The starting design is an antibody Fv that sits against an HTH LytTR-type domain-containing protein from Paenibacillus, mainly through CDR-H3, CDR-L1 and CDR-L2.

Target sequence: MLSLTVTEDENGAGIQPVSVDDILFLQTNMKALVEVHTREGKYYTVGPLRFWESAFAQGGFQFVRLDRGVLANLEQIKCINTTLKFAYFDYPVTNRTKYCMMSDGRYKAIMEELPADIPRIETILD

Starting design: VH: QVQLVQSGAEVKKPGASVKVSCKGSGYNFADNYIHWVRQAPGQRLEWIGEISPKQGETKYNQKFKGRVTLTVDISASTAYMELSSLRSEDTAVYYCARVNRLRYLSLRNAIWGQGTLVTVSS VL: DVVMTQSPLSLPVTPGEPASISCRSSQSVVTSLGNTKLNWYLQKPGQSPQLLIYGFRRLASGVPDRFSGSGSGTDFTLKISRVEAEDVGVYYCMQSLKSQWTFGQGTKVEIK

The two are predicted to dock like this:
Amino acid sequence: MLSLTVTEDENGAGIQPVSVDDILFLQTNMKALVEVHTREGKYYTVGPLRFWESAFAQGGFQFVRLDRGVLANLEQIKCINTTLKFAYFDYPVTNRTKYCMMSDGRYKAIMEELPADIPRIETILD
Amino acid sequence: QVQLVQSGAEVKKPGASVKVSCKGSGYNFADNYIHWVRQAPGQRLEWIGEISPKQGETKYNQKFKGRVTLTVDISASTAYMELSSLRSEDTAVYYCARVNRLRYLSLRNAIWGQGTLVTVSS
Amino acid sequence: DVVMTQSPLSLPVTPGEPASISCRSSQSVVTSLGNTKLNWYLQKPGQSPQLLIYGFRRLASGVPDRFSGSGSGTDFTLKISRVEAEDVGVYYCMQSLKSQWTFGQGTKVEIK
Repeated sequence: MLSLTVTEDENGAGIQPVSVDDILFLQTNMKALVEVHTREGKYYTVGPLRFWESAFAQGGFQFVRLDRGVLANLEQIKCINTTLKFAYFDYPVTNRTKYCMMSDGRYKAIMEELPADIPRIETILD
Repeated sequence: QVQLVQSGAEVKKPGASVKVSCKGSGYNFADNYIHWVRQAPGQRLEWIGEISPKQGETKYNQKFKGRVTLTVDISASTAYMELSSLRSEDTAVYYCARVNRLRYLSLRNAIWGQGTLVTVSS
Repeated sequence: DVVMTQSPLSLPVTPGEPASISCRSSQSVVTSLGNTKLNWYLQKPGQSPQLLIYGFRRLASGVPDRFSGSGSGTDFTLKISRVEAEDVGVYYCMQSLKSQWTFGQGTKVEIK
């Protein structure tokens, strides 16, 4: 089992390991840190994101860039919003469900690779 | 515990048909893809096809097109592979394998049945 | 069809010694998203195939760390750092990039 060393905040508090298999996505922020998102919380590590993309690919993990600032664990995507082009990491979706936005180009590639019967939802504007 | 249990060995004559069953337990049957693979004596494993129980979609190896039919009975948690117009070269062990549809991309949760020997001889 | 080619086809080993098996695919087994769909299976005598490695180097659950995978694109290697008696059987590489899985010829590992 491989782990990534993270902190609980941007100042270095709470250094701890997080299993790579538990990572939902990595996301850059305005402070040039990388947020590490799991079902249990949000943690921090250092970038750049392209380092992690290469490292996970070399490790045989199934991570994918959703845009310039987001690297997601494809095996953790549980639902797609086809209107907003969101990848959700749990299903059914609630107001607490973690998600990522996808660029138009990445959306098309991901939809071609995902199983046809992965849950797909729409946003309905009343 | 997730298990796939296949039907017993069969002996058939050339020109006959065989139907092998694969019963799953310990999981939601509809949430999985079922693959079929065979292995003739001394030969490599050969993919036959897959079926999605939830969508009812099938895909087949062109080599078997027209001779193989994959079906499911969701209420019985059972998949079936029927191969018709049997020839001696169809003698093989036939395996079913289950792949979780949400984990389809990695295969790390694939589960295999025990295999069913089908012997075709005159 | 993606053709998978293994070498050697027969590999007699002494317990405690390393073993190495090569697999080559006729075309890349990497998805358009950069993920590698190369797997290794062990079929022990009288048993169903069991997954050893997925994603070219990820160990399946319960597989000991004496097994390792490496490679890229079309060329892959399975290594056993120290072979044990329980490791005998036929090893297959397999691509799962296409819906139609294809397997290598197999490499029979046996104690000499």

Numbering is sequential along each chain, and binder residues are marked heavy or light. The heavy chain meets target L74, E75, P115 and D117. The light chain lies along target Q58 to Q62, and light L33 nestles among target V64, A109, I110 and E113. All structures and binding effects here are computed, not measured.

Each step mutates the reference, the best design so far.

## Step 1: light K37Y and R57A

Light K37 hydrogen-bonds to target Q62, while light R57 bonds to the backbone of target Q58 and rests on G59. Would you expect K37Y with R57A to loosen this binder's hold?

Prediction: Yes, it loosens greatly, and the start remains the reference. No reliable pose emerges. The loss of those hydrogen bonds may contribute, but the mutations cannot be judged separately.

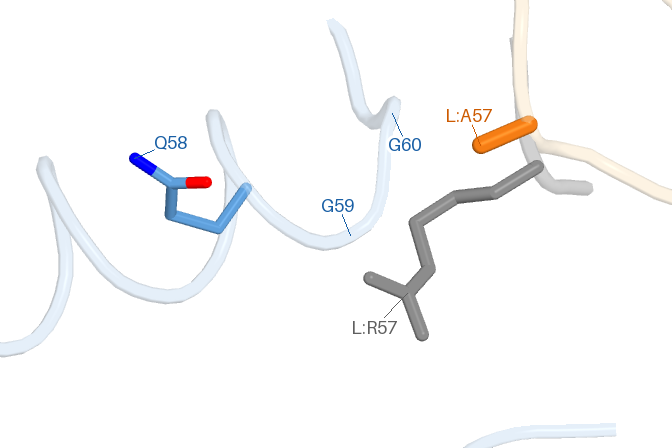
Light R57A beside target Q58, G59 and G60, with the old side chain gray, the new one orange and target residues blue. Only one of the repeated predictions is pictured each time, with dashes for its possible hydrogen bonds; some don't hold up in repeat predictions, and the text doesn't count them.

## Step 2: heavy Q55W and light G55Y

Heavy Q55 rests on target D117, and light G55 grazes target G60 and Q62. Should we expect Q55W with G55Y to leave binding intact, or change it?

Prediction: Change it, for the worse, so the reference stays. The variant cannot be placed with confidence. One or both bulky rings may lack room.

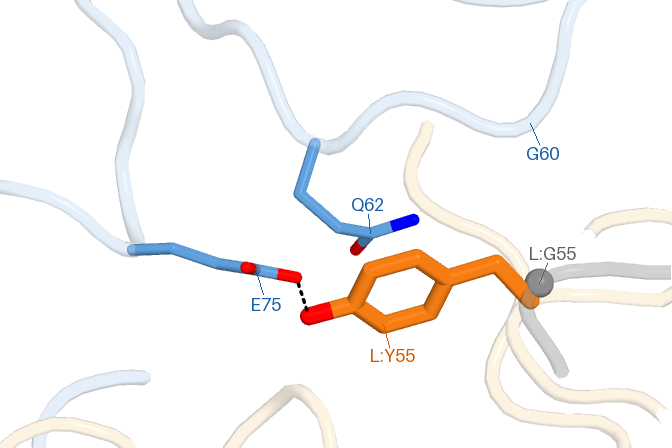
Light G55Y near target G60, Q62 and E75.

## Step 3: heavy R101M and L102W

Heavy R101 makes a salt bridge with target D117 and bonds to its backbone. Heavy L102 only brushes target E75, K78, I118 and P119. What would you expect R101M with L102W to do to binding strength, if anything?

Prediction: Probably strengthen it greatly, and both are carried forward. Heavy M101 lies against target D117, heavy W102 covers target K78, I118 and P119, and heavy Y33 settles onto target P115 and D117. The broad indole plausibly fills a surface that leucine hardly reaches, though neither mutation is tested alone.

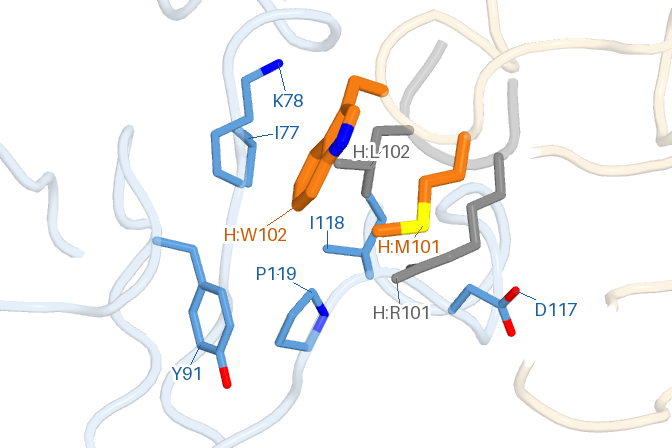
Heavy L102W and R101M with target K78, D117, I118 and P119.

## Step 4: heavy Y33F and R108N

Heavy Y33 contacts target P115 and D117 and bonds to the backbone of A116 and D117. Heavy R108 pairs with target D21. Would you expect Y33F with R108N to loosen the hold?

Prediction: No, the hold is about the same, and the reference stays. Heavy F33 keeps the packing, while heavy N108 has no stable contact. The hydroxyl and salt bridge seem dispensable, unless new contacts, such as heavy W102 against target Y91, compensate.

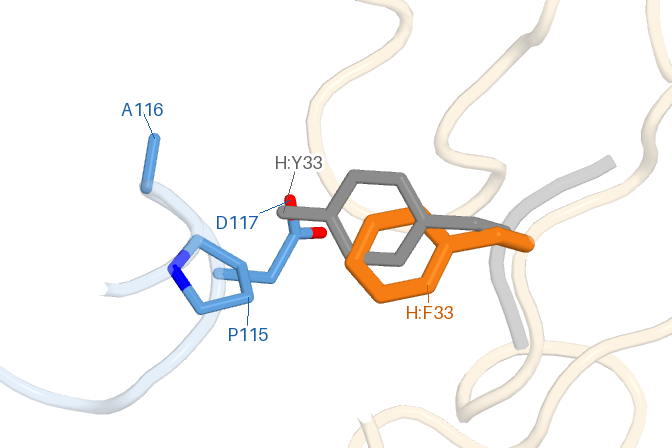
Heavy Y33F beside target P115, A116 and D117.

## Step 5: light K37F

Light K37 still hydrogen-bonds to target Q62. Should we expect K37F alone to leave binding intact, or change it?

Prediction: Change it, for the worse, so it is not kept. Light F37 touches target L114, while heavy Y33 loses its packing against target P115 and heavy Q55 leaves target A116 and D117. In this background, the ring may shift the binder at the heavy chain's expense.

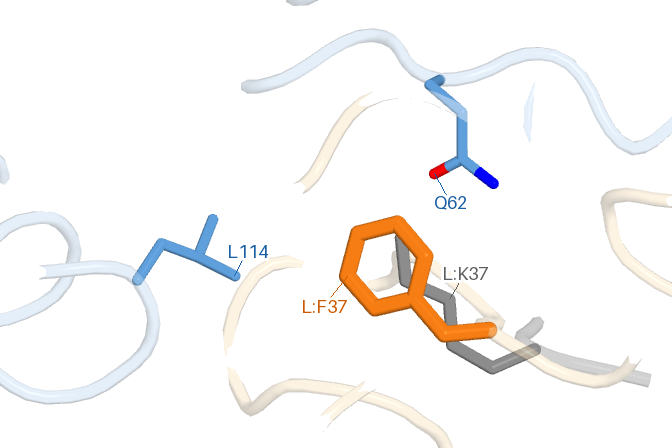
Light K37F with target Q62 and L114.

## Step 6: heavy P53R and light N35D

Heavy P53 has no lasting target contact. Light N35 lies against target Q62 and bonds to the backbone of F63. What, if anything, would P53R with N35D do to binding strength?

Prediction: Probably weaken it sharply, and both are dropped. With no dependable pose, the cause is uncertain. Aspartate cannot donate a hydrogen bond as asparagine can, and removing proline may reshape CDR-H2.

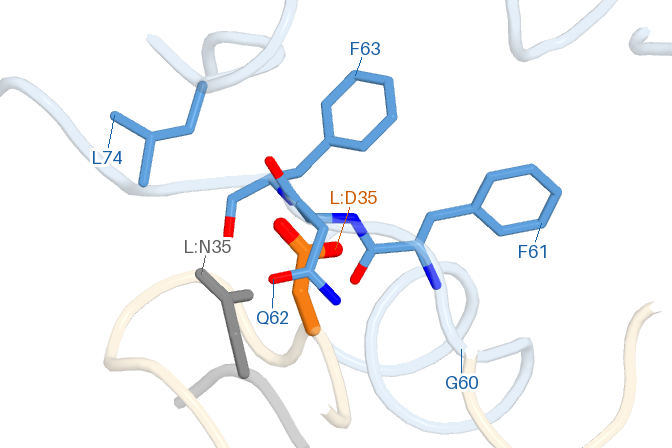
Light N35D, overlaid on the reference pose, near target Q62 and F63.

## Step 7: heavy W102R and light R57A

Heavy W102 covers target K78, I118 and P119, and light R57 touches target G59. Would you expect W102R with R57A to loosen the hold?

Prediction: Yes, it loosens greatly, and the reference stands. No trustworthy pose results. Arginine probably suits a nonpolar patch beside a lysine poorly, but light R57A, shared with step 1, could also be responsible.

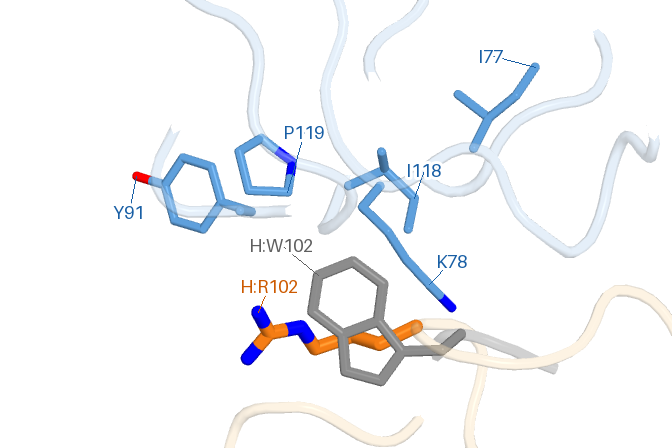
Heavy W102R, overlaid on the reference pose, near target K78, I118 and P119.

## Step 8: heavy Q55N and light K37S

Heavy Q55 rests on target A116 and D117, and light K37 bonds to target Q62. Should we expect Q55N with K37S to leave binding intact, or change it?

Prediction: Change it, for the worse, and neither is kept. Heavy N55 hydrogen-bonds to target D117, but light S37 finds no steady partner. The shorter side chains may give up more contact than the new bond repays.

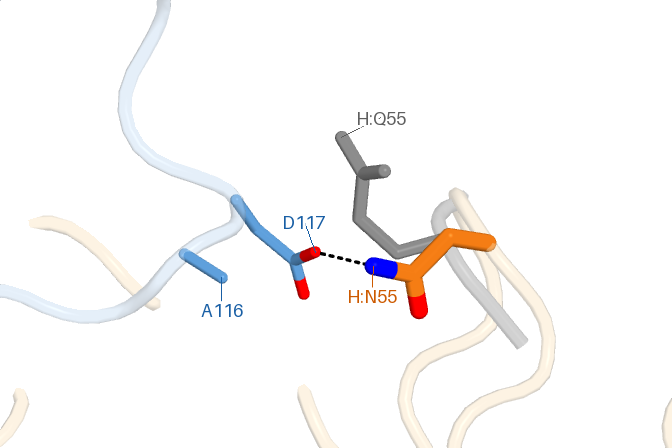
Heavy Q55N beside target A116 and D117.

## Step 9: heavy E57G and light S96R

Heavy E57 skims target A116, and light S96 makes no stable target contact. What would you expect E57G with S96R to do to binding strength?

Prediction: Probably strengthen it, and both join the reference. Neither new residue steadily touches the target, though heavy L105 gains contact with target E113. The contacts do not readily explain the gain. A more positive binder might suit this site's acidic residues.

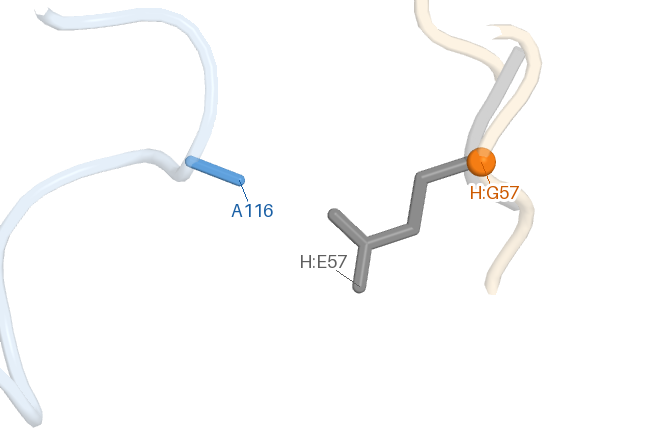
Heavy E57G near target A116.

## Step 10: heavy L105K and light G34V

Heavy L105 sits against target L74, E75 and E113, and light G34 grazes target A57. Would you expect L105K with G34V to loosen the hold?

Prediction: Yes, by a wide margin, so both are set aside. The binder's placement is uncertain. Burying a charge beside target L74 may be costly, or valine may strain a loop shaped around glycine.

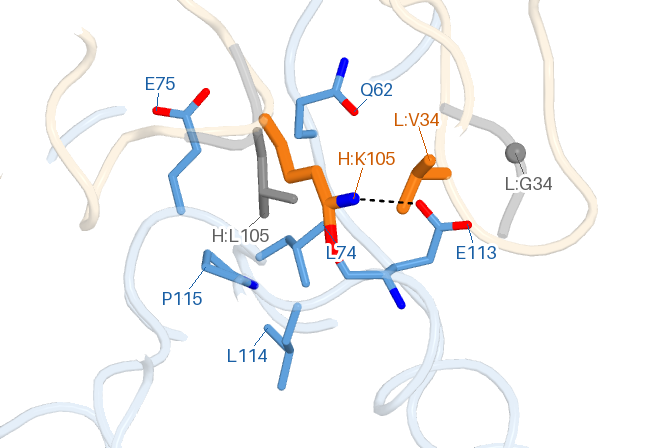
Heavy L105K and light G34V with target L74, E75 and E113.

## Step 11: heavy S106D and light R58Y

Heavy S106 bonds to target E75 through both backbone and side chain. Light R58 forms a salt bridge with target D21 and lies over G60 and F61. Should we expect S106D with R58Y to leave binding intact, or change it?

Prediction: Change it, much for the worse, and the reference stays. No convincing pose is found. Aspartate would likely repel target E75, and tyrosine cannot replace the salt bridge.

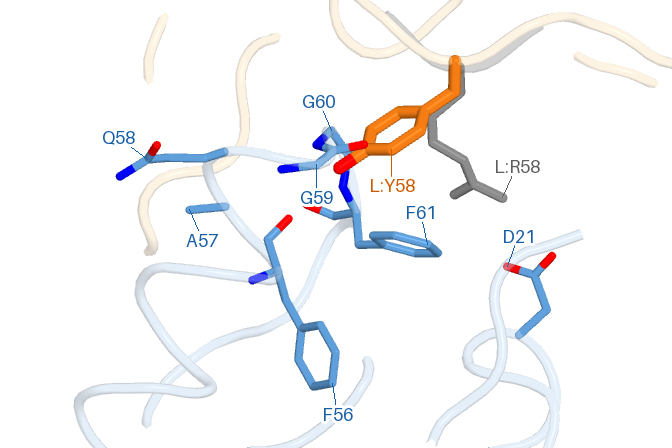
Light R58Y, overlaid on the reference pose, near target D21, G60 and F61.

## Step 12: light G55Q and R58W

Light G55 just reaches target G60, while light R58 engages target D21, G60 and F61. What, if anything, would G55Q with R58W do to binding strength?

Prediction: Probably weaken it greatly, so neither is retained. Light Q55 brushes target Q62, and light W58 lies on target Q58, G59 and G60. Target D21 loses its salt bridges to both light R58 and heavy R108, suggesting that the added bulk displaces the binder.

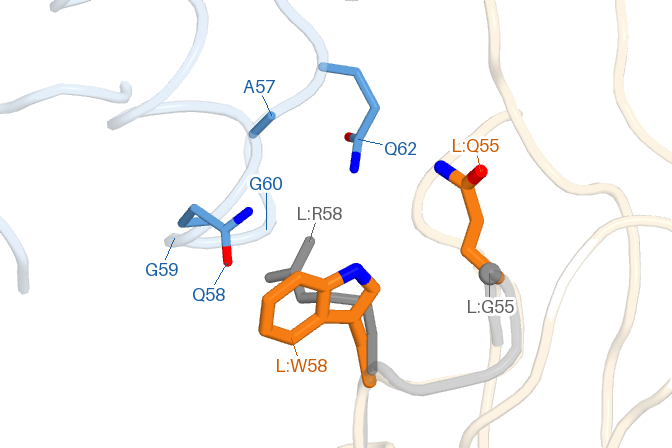
Light R58W and G55Q near target Q58, G59, G60 and Q62, with the old binder overlaid on the new pose.

## Step 13: heavy A30N and Y33A

Heavy A30 grazes target D117. Heavy Y33 rests on target P115 and D117, with hydrogen bonds to A116 and D117. Would you expect A30N with Y33A to loosen the hold?

Prediction: Yes, it loosens greatly, and the reference stands. Heavy N30 has no steady contact, heavy A33 offers only a backbone bond to target D117, and heavy Q55 and M101 lose their packing there. Since phenylalanine is tolerated in step 4, the missing ring is the likelier cause.

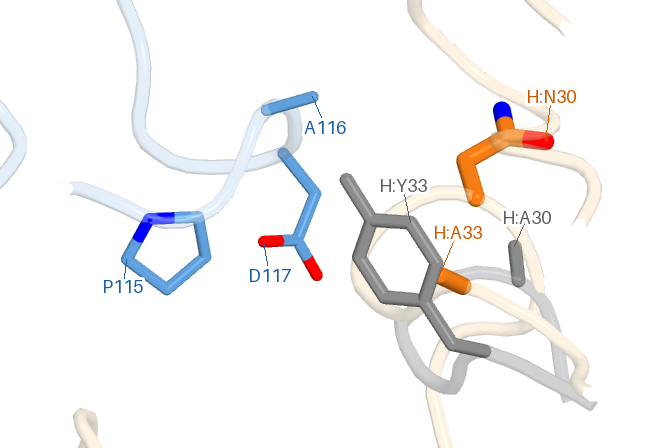
Heavy Y33A and A30N beside target P115, A116 and D117.

## Step 14: light K37F

Light K37 bonds to target Q62 in a reference that now includes heavy E57G and light S96R. Should we expect K37F to leave binding intact, or change it?

Prediction: Change it, for the better, and it is carried forward. Light F37 now lies against target Q62 and L74, while heavy M101, W102 and R103 gain contacts with target I118, K78 and E75, respectively. Only the step 9 pair distinguishes this from step 5, so it apparently lets the ring seat differently.

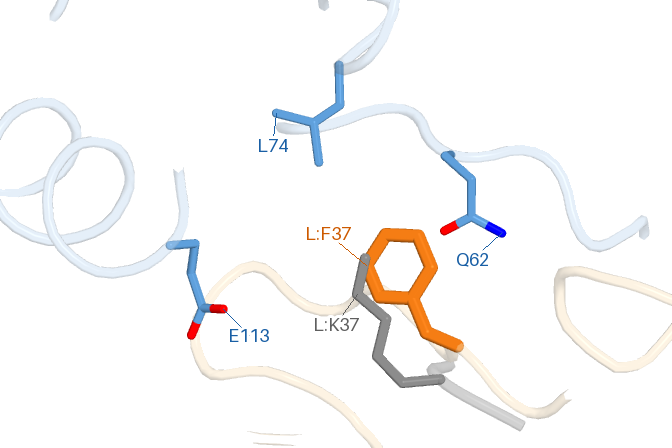
Light K37F with target Q62, L74 and E113.

## Step 15: light F56N

Light F56 lies against target Q58 and G60. What would you expect F56N to do to binding strength, if anything?

Prediction: Probably weaken it, so the reference stays. Light N56 makes no lasting contact, although light R58 gains a salt bridge with target D21. A small amide probably cannot cover this glycine-rich stretch as a flat ring does.

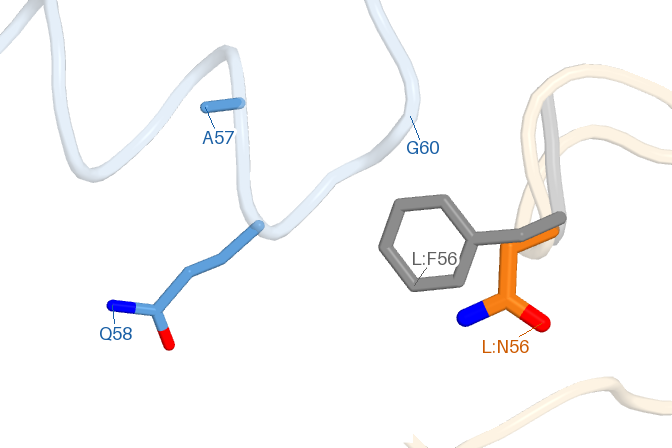
Light F56N near target A57, Q58 and G60.

## What the target asks of a binder

The best design comes from step 14 and is predicted to bind far better than the start. It carries heavy E57G, R101M and L102W, with light K37F and S96R.

Final design: VH: QVQLVQSGAEVKKPGASVKVSCKGSGYNFADNYIHWVRQAPGQRLEWIGEISPKQGGTKYNQKFKGRVTLTVDISASTAYMELSSLRSEDTAVYYCARVNMWRYLSLRNAIWGQGTLVTVSS VL: DVVMTQSPLSLPVTPGEPASISCRSSQSVVTSLGNTFLNWYLQKPGQSPQLLIYGFRRLASGVPDRFSGSGSGTDFTLKISRVEAEDVGVYYCMQRLKSQWTFGQGTKVEIK

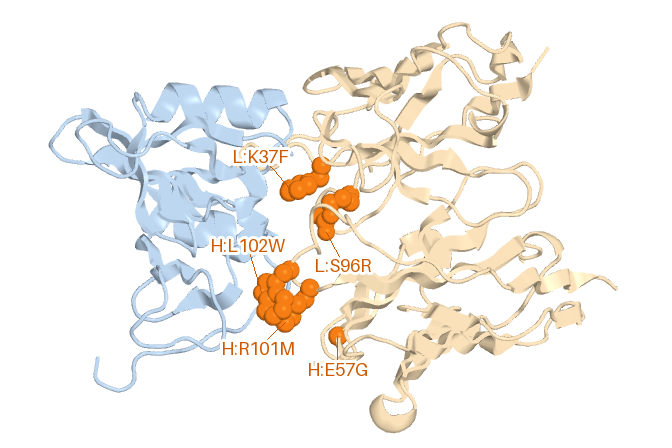
The final complex, with the target pale blue, the binder pale orange and side chains that differ from the start as orange spheres.

On the heavy chain, the predictions favor an aromatic ring at 33 against target P115 and D117, and methionine at 101 with tryptophan at 102 across target K78 and D117 to P119. They also favor keeping nonpolar heavy L105 by target L74 and the small hydrogen-bond donor heavy S106 by target E75.

On the light chain, they favor N35 at the backbone of target F63, a ring at 56, and arginines at 57 and 58 along target Q58 to F61. Light L33 occupies a largely nonpolar patch but is never varied. Phenylalanine at light 37 helps only once heavy E57G and light S96R are present.

The predictions argue against bulk at light 55, positive charge at heavy 102 or 105, and acids at heavy 106 or light 35. Most of these preferences come from paired mutations, so each position's share remains an inference.